The target is the putative B3 domain-containing protein At3g28853 from Arabidopsis thaliana.

Target sequence: MADNIDLELSLQTNHSMIINKRLTQSDVDYNNRLHLPKREFEQFILPEMEWELVMNLRNSVEVIVKDVNGNEYHVTLVKYQNGHYYFMGKWMDIVRAKGYKRDDEISLLWDKSNEVFYII

Starting binder: MNPKEALYKEYLEYSKRALKALGEQMKKDGVTDGKIIEARIQEHIAALKELYRLKLPSVKRKMAAAAKAAGLPQ

The two are predicted to dock like this:
Amino acid sequence: MADNIDLELSLQTNHSMIINKRLTQSDVDYNNRLHLPKREFEQFILPEMEWELVMNLRNSVEVIVKDVNGNEYHVTLVKYQNGHYYFMGKWMDIVRAKGYKRDDEISLLWDKSNEVFYII
Amino acid sequence: MNPKEALYKEYLEYSKRALKALGEQMKKDGVTDGKIIEARIQEHIAALKELYRLKLPSVKRKMAAAAKAAGLPQ
């Protein structure tokens, strides 16, 4: 209960900044990257990010990802030259902790006030 | 000030700071080749314009939603 309070508050204030994804094999294998849906990311999340954060995506930015239990993970958010966005770095730590498989569905919420993602 | 004007002002002010910081970083890195300097500046300008372009529709949607909630014409 107490470990979910921050997520519940973030949902109340940030619910329109959620994207959903059905995980591909490449998202859960040894490539160590999550391919973020470009259209939804650019429409719903990126506009709510600070200018400096977005301007640094080409050089990658470390971001915090929290889960519903209050666990905190650090991954790298990057924009590649192909124009697509990825979590990288320690993304596989989340995959292993959650036991994610191909075809599992996740949701990502951006909490602009605290500059963290929630993975649901 | 309406939200579109506010976004444009924010874009101009951030762009000035970002280009100044880029120039300072290139000086710190010892970059003296004029072609390299120009290319990095143009790349940075293009990135700033792209970010403004991505933020503008979000602002427009928020303005339209606010106007609809207040009963104003779109």

All structures here are computer models, and every effect on binding is predicted by scoring them rather than measured.

Round 1 makes Y14V in the binder's first helix and A47R in its second. The result is about level with the starting design by the score, so the start remains the baseline. Y14 lies against target W51, E52 and M55, whereas the smaller valine reaches only W51. R47 adds a hydrogen bond to the backbone of target M55 but brings its positive charge near target R58. Salt bridges also form from binder R17 and E50 to target E52 and K79, respectively, while binder L51 leaves M55. Gains and losses may simply cancel.

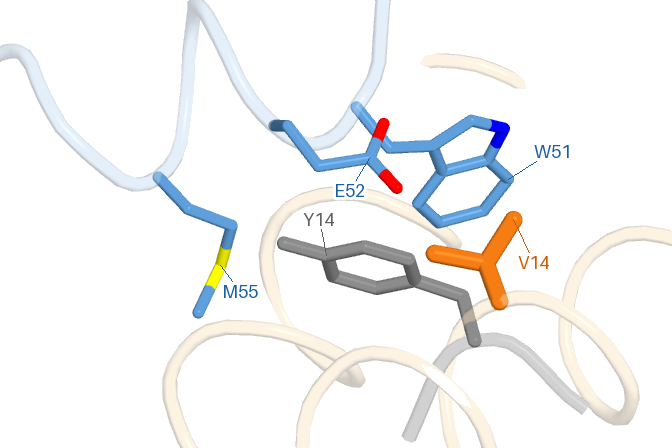
Y14V beside target W51, E52 and M55, with the old side chain in gray, the new one in orange and target residues in blue. These views use one predicted model apiece and draw its polar contacts as dashes; a bond that most other predictions lack is treated as absent in the text.

Round 2 pairs A47Q with L51I, both in the second helix. This design is superior by the score and becomes the baseline. Q47 rests on target M55 as alanine did, and I51 keeps leucine's hydrophobic partners, target W51, V54 and M55. A longer side chain at 47 or a differently branched one at 51 might fit more snugly, but the unchanged partners offer no clear explanation.

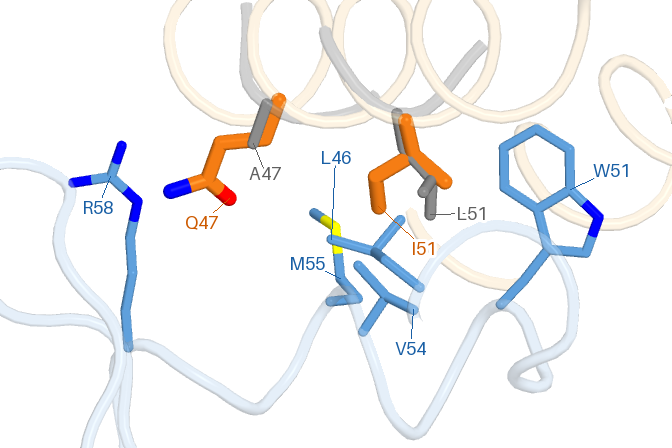
L51I and A47Q with target L46, W51, V54, M55 and R58.

Round 3 tries I36E and H44K in the second helix. By the score it is far inferior, and both are dropped. Position 36 has no lasting contact with the target in either form, and K44 touches target M55 as histidine did. Elsewhere, binder Y14 trades packing for a hydrogen bond with target E52, and binder R61 settles against target Q43. These small changes hardly explain the fall. A flexible, charged lysine may replace the histidine ring poorly, or losing isoleucine may disturb the binder's own fold.

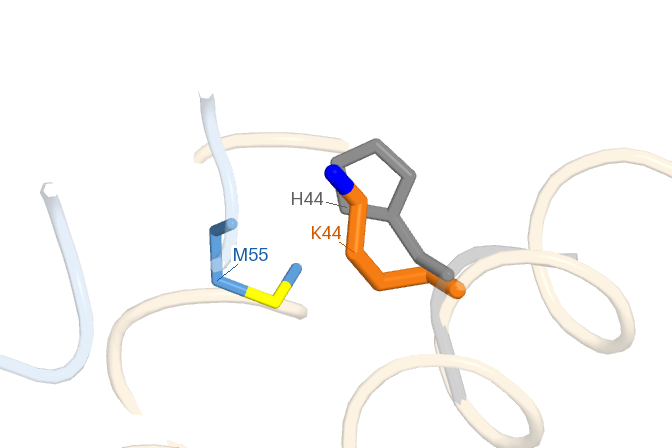
H44K next to target M55.

Round 4 combines K28A in the first helix with I41T and K49E in the second. The score rates it superior, and all three enter the baseline. None of these positions holds a steady contact with the target, before or after. The new interaction is a salt bridge between binder E50 and target K79. Replacing two lysines makes the binder more negative and might encourage that pairing, but no single substitution can take the credit.

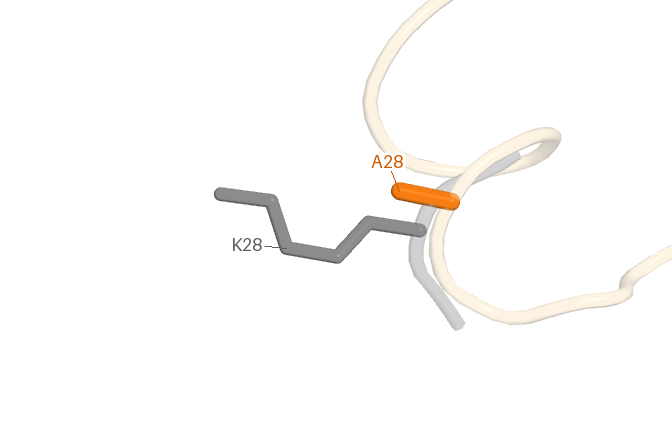
K28A, with no target residue near enough to draw.

Round 5 makes H44E and I51L in the second helix, and proves far inferior by the score. The baseline stands. E44 gives up histidine's contact with target M55 for a salt bridge to target R58, while L51 still meets target W51, V54 and M55. Contacts also shuffle around target P47, which gains binder P57 and loses its packing with binder K55. Since leucine retains its partners, the likelier cost is at position 44, where an ion pair may not make up for the missing ring.

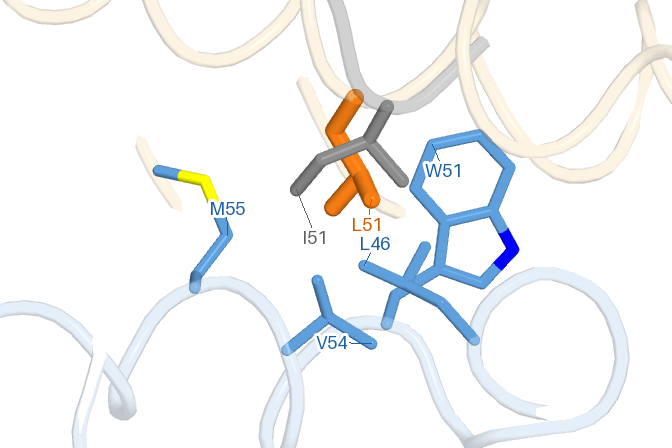
I51L among target L46, W51, V54 and M55.

Round 6 brings I45V and Q47E to the second helix. The score is essentially unchanged, and neither is kept. Position 45 stays out of steady contact, and E47 lies on target M55 just as the similarly shaped glutamine does. A salt bridge appears between binder R17 and target E52 as the one between binder E50 and target K79 disappears, which may be an even trade.

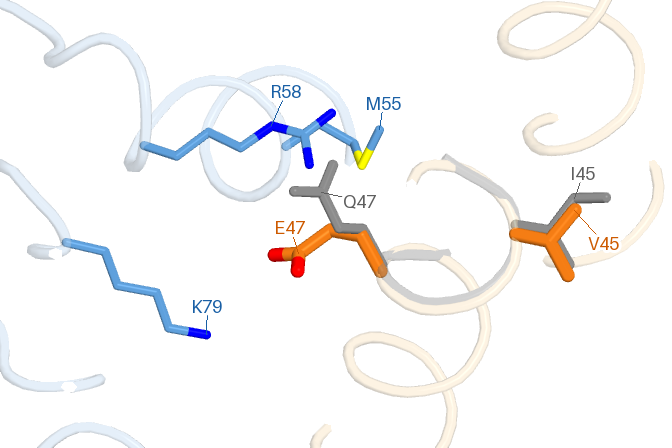
Q47E and I45V with target M55, R58 and K79.

Round 7 introduces P57A and V59T, farther along the second helix. The pair is superior by the score and is carried into the baseline. Neither position engages the target steadily, and the only contact change is that binder Q47 stops leaning on target R58, so the interface does not explain the gain. Proline lacks the backbone NH needed for helical hydrogen bonding, and alanine may steady the helix that presents binder K55, S58 and K62. Its effect is not separated from that of V59T, however.

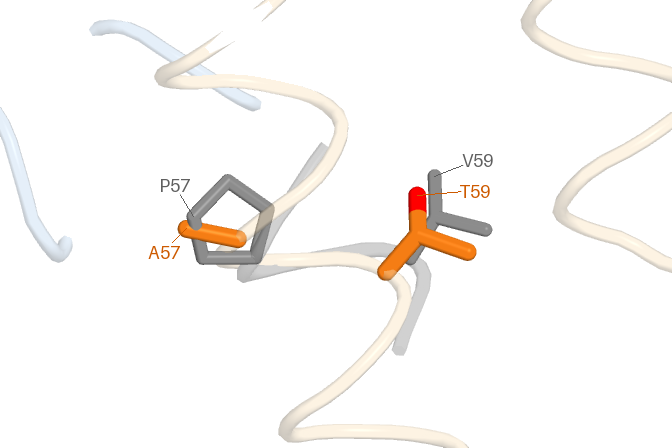
V59T and P57A, with no target residue close enough to show.

Round 8 makes R17K in the first helix and Q47A and I51L in the second. It roughly ties the baseline by the score and is not adopted. K17 only grazes target E52, while A47 and L51 keep the existing partners of those positions. Binder H44 gains a hydrogen bond to target R58, and binder L54 loses target L46. Undoing round 2 costs little in this setting, which suggests that neither Q47 nor I51 is essential and points further toward H44E as the problem in round 5.

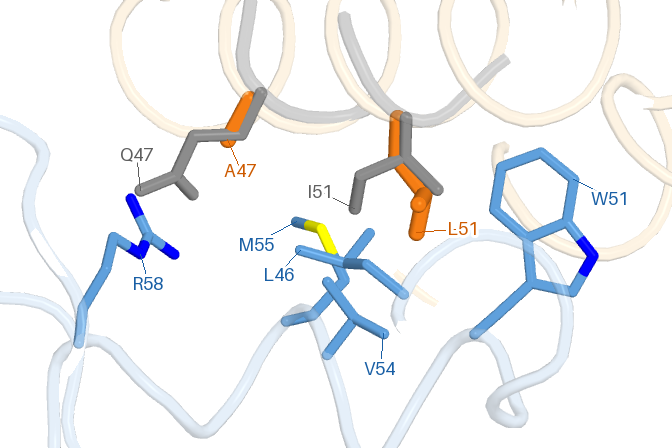
I51L and Q47A with target L46, W51, V54, M55 and R58.

Round 9 tests L48Y and R61V in the second helix. The design is inferior by the score and is set aside. L48 spans target W51 and M55, but the tyrosine keeps only M55. Valine loses the faint contact that R61 makes with target Q43. New salt bridges, from binder R17 to target E52 and binder E43 to target R58, do not rescue the design. The lost packing against the tryptophan is a plausible cause, though R61V may contribute.

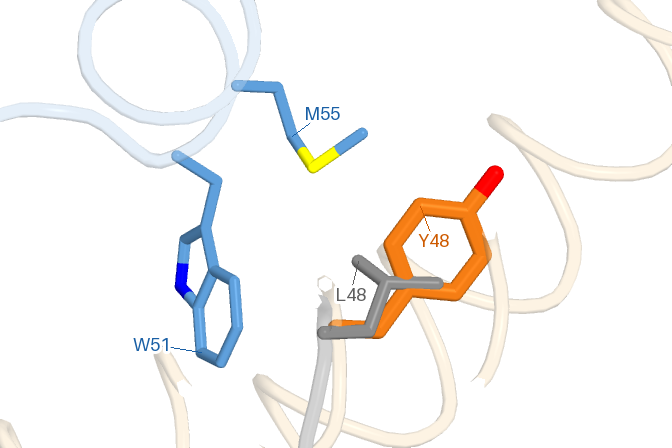
L48Y beside target W51 and M55.

Round 10 changes three nearby residues of the second helix: L54H, K55I and S58W. It comes out far inferior by the score, leaving the baseline in place. In the baseline, L54 lies against target E42 and L46, and S58 against target P47. Binder K55 packs along target P47 and W51 and hydrogen bonds to the backbone of P47 and M49. The variant cannot be placed reliably on the target, so its contacts are unknown. Isoleucine cannot make lysine's side-chain hydrogen bonds, and tryptophan may be too bulky for the serine's place.

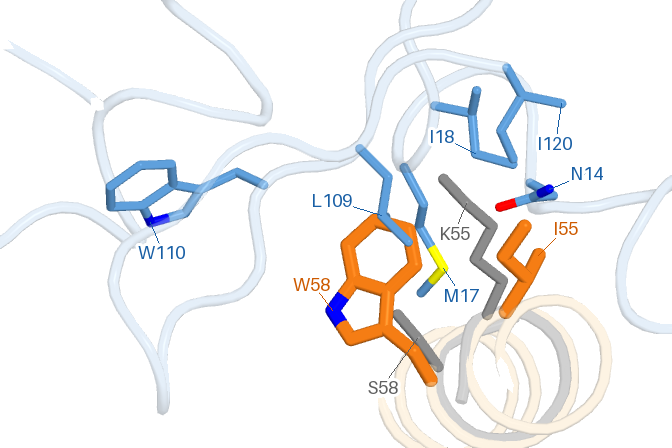
K55I and S58W, with the old binder laid onto the new pose, near target N14, M17, I18, L109, W110 and I120.

Round 11 applies H44V, I51W and Y52V to the second helix. The score marks it far inferior, and none is retained. Beforehand, H44 touches target M55, I51 sits among target W51, V54 and M55, and binder Y52 brushes W51. Afterward, the model finds no dependable binding arrangement. A tryptophan at 51 may overfill the hydrophobic patch, but the two lost rings could matter as well.

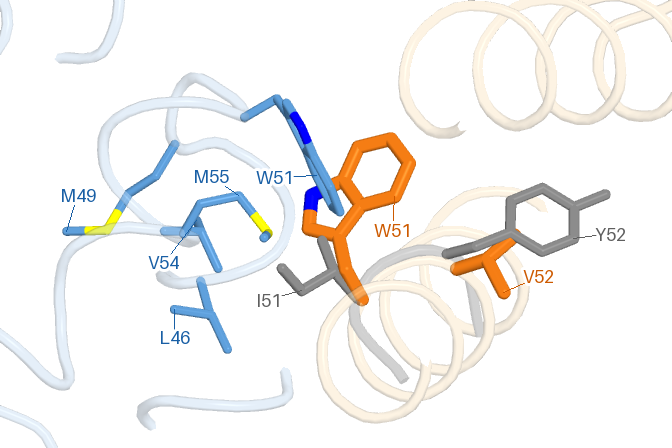
I51W and Y52V with target L46, M49, W51, V54 and M55.

Round 12 makes Q47E, E50Q and L54W in the second helix. By the score it is neither clearly superior nor inferior, so the baseline stays. E47 keeps target M55 and adds a salt bridge to target R58. Q50 sheds both an attraction to target K79 and a repulsion from target E42, while W54 covers target E42 and L46 as leucine did. The binder also shifts, picking up target I5, L9 and Q12. Position 54 seems able to take a large ring, though the movement blurs the comparison.

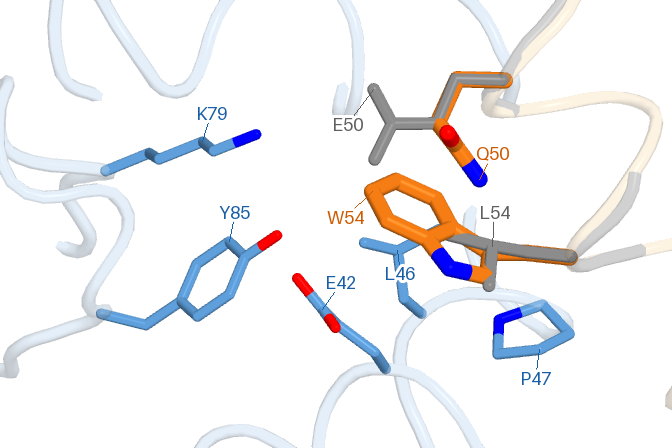
L54W and E50Q, with the old binder laid onto the new pose, near target E42, L46, P47, K79 and Y85.

Round 13 combines L48V, K55Q and R61W in the second helix. The outcome is far inferior by the score, and all three are discarded. The shorter V48 holds target M55 but misses W51. Q55 still lies along target P47 and W51, without lysine's hydrogen bonds to the backbone. W61 merely skims target Q12, S16 and Q43, and binder H44 slips off M55. New hydrogen bonds to target R58 and Q12 apparently cannot offset these losses at the center.

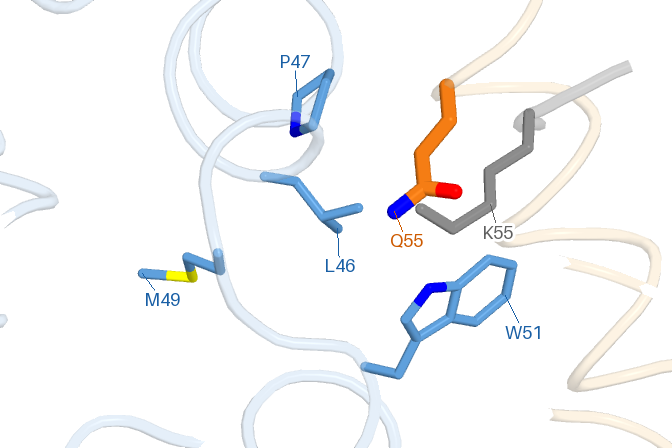
K55Q with target L46, P47, M49 and W51.

Round 14 pairs the second-helix neighbors L54F and K55Q. This variant is inferior by the score and is not carried forward. F54 retains target E42 and L46, while Q55 again keeps the packing and loses the hydrogen bonds to target P47 and M49. In the first helix, binder E10 and Y14 lose their packing against target W51 and E52, respectively, although contacts with target R58 and H15 appear elsewhere. Since round 12 tolerates an aromatic at 54, K55Q is the stronger suspect. Glutamine can donate hydrogen bonds, but it is shorter than lysine and uncharged.

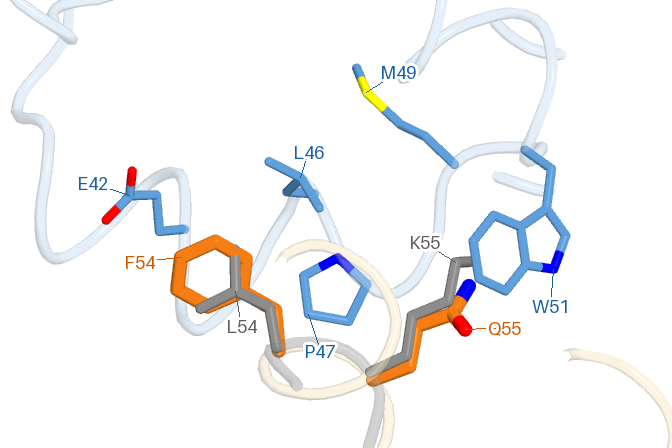
K55Q and L54F with target E42, L46, P47, M49 and W51.

Round 15 tries Q47V, K55I and K62D along the second helix. Far inferior by the score, it leaves the baseline unchanged. No trustworthy pose emerges, so only the old contacts can guide us: Q47 on target M55, K55 bonded to the target backbone, and K62 paired with target E48. Isoleucine removes the hydrogen-bond donor. Aspartate could relieve K62's repulsion from target K112, but would be expected to repel E48 instead.

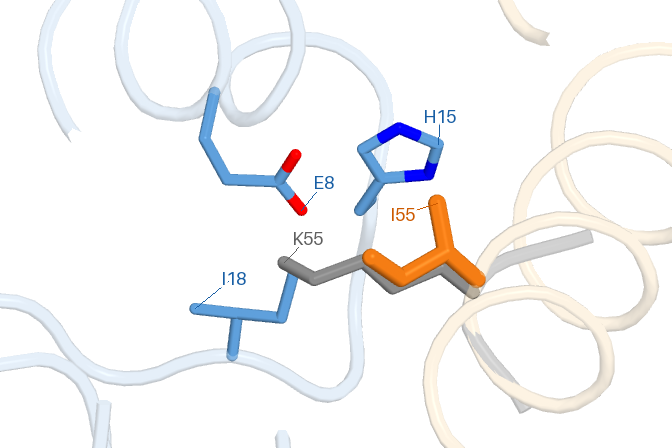
K55I, with the old binder laid onto the new pose, near target E8, H15 and I18.

Round 16 makes L48I and I51Y in the second helix. The score finds it inferior, and the baseline holds. I48 keeps target M55 but loses W51. Y51 exchanges target M55 for L46 and P47, and hydrogen bonds to the backbone of target L46 and M49. Meanwhile, binder K55 loses its bond to M49 and its packing against P47, and binder H44 leaves M55. The tyrosine may be competing for a site that the lysine already serves.

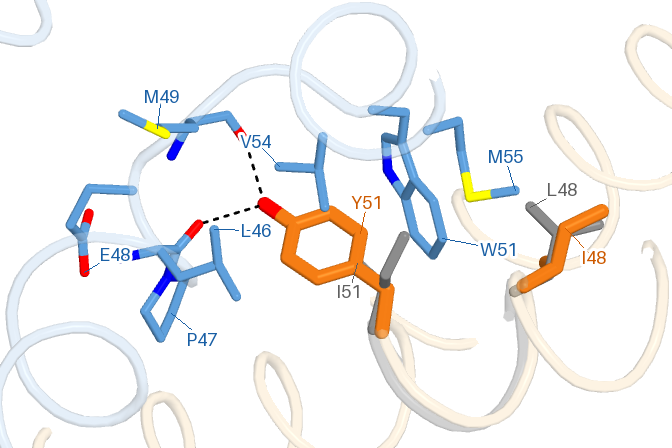
I51Y and L48I with target L46, P47, E48, M49, W51, V54 and M55.

The best design is the baseline set in round 7. It carries K28A, I41T, A47Q, K49E, L51I, P57A and V59T, is far superior to the start by the score, and has a confidently predicted interface.

Final binder: MNPKEALYKEYLEYSKRALKALGEQMKADGVTDGKIIEARTQEHIAQLEEIYRLKLASTKRKMAAAAKAAGLPQ

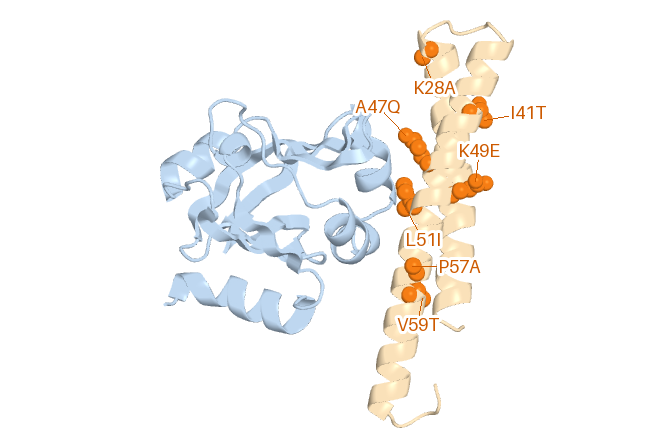
The whole final complex, with the target in pale blue, the binder in pale orange and side chains that differ from the start as orange spheres.

The predictions favor a binder that covers target W51, V54 and M55 with closely fitting side chains. The binder's first helix surrounds W51 with E10, which hydrogen bonds to it, and the rings of Y11 and Y14. The second does best with histidine at 44, leucine at 48 to span W51 and M55, and isoleucine or leucine at 51. Beside this patch, binder K55 supplies both a long packing surface and an amine for the backbone of target P47 and M49. A hydrophobic residue at binder position 54 covers target L46, the small binder S58 fits against P47, and binder K62 pairs with target E48. Binder position 47 is permissive, and positions away from the interface are worth exploring.

Because substitutions always come in groups here, these preferences are inferences. Still, every design that replaces binder H44, L48 or K55 is predicted to be inferior, as are both with a large aromatic at 51. The predictions favor avoiding those changes, and keeping the central packing and backbone hydrogen bonds ahead of extra salt bridges to target E52 or R58, which appear repeatedly without an improvement.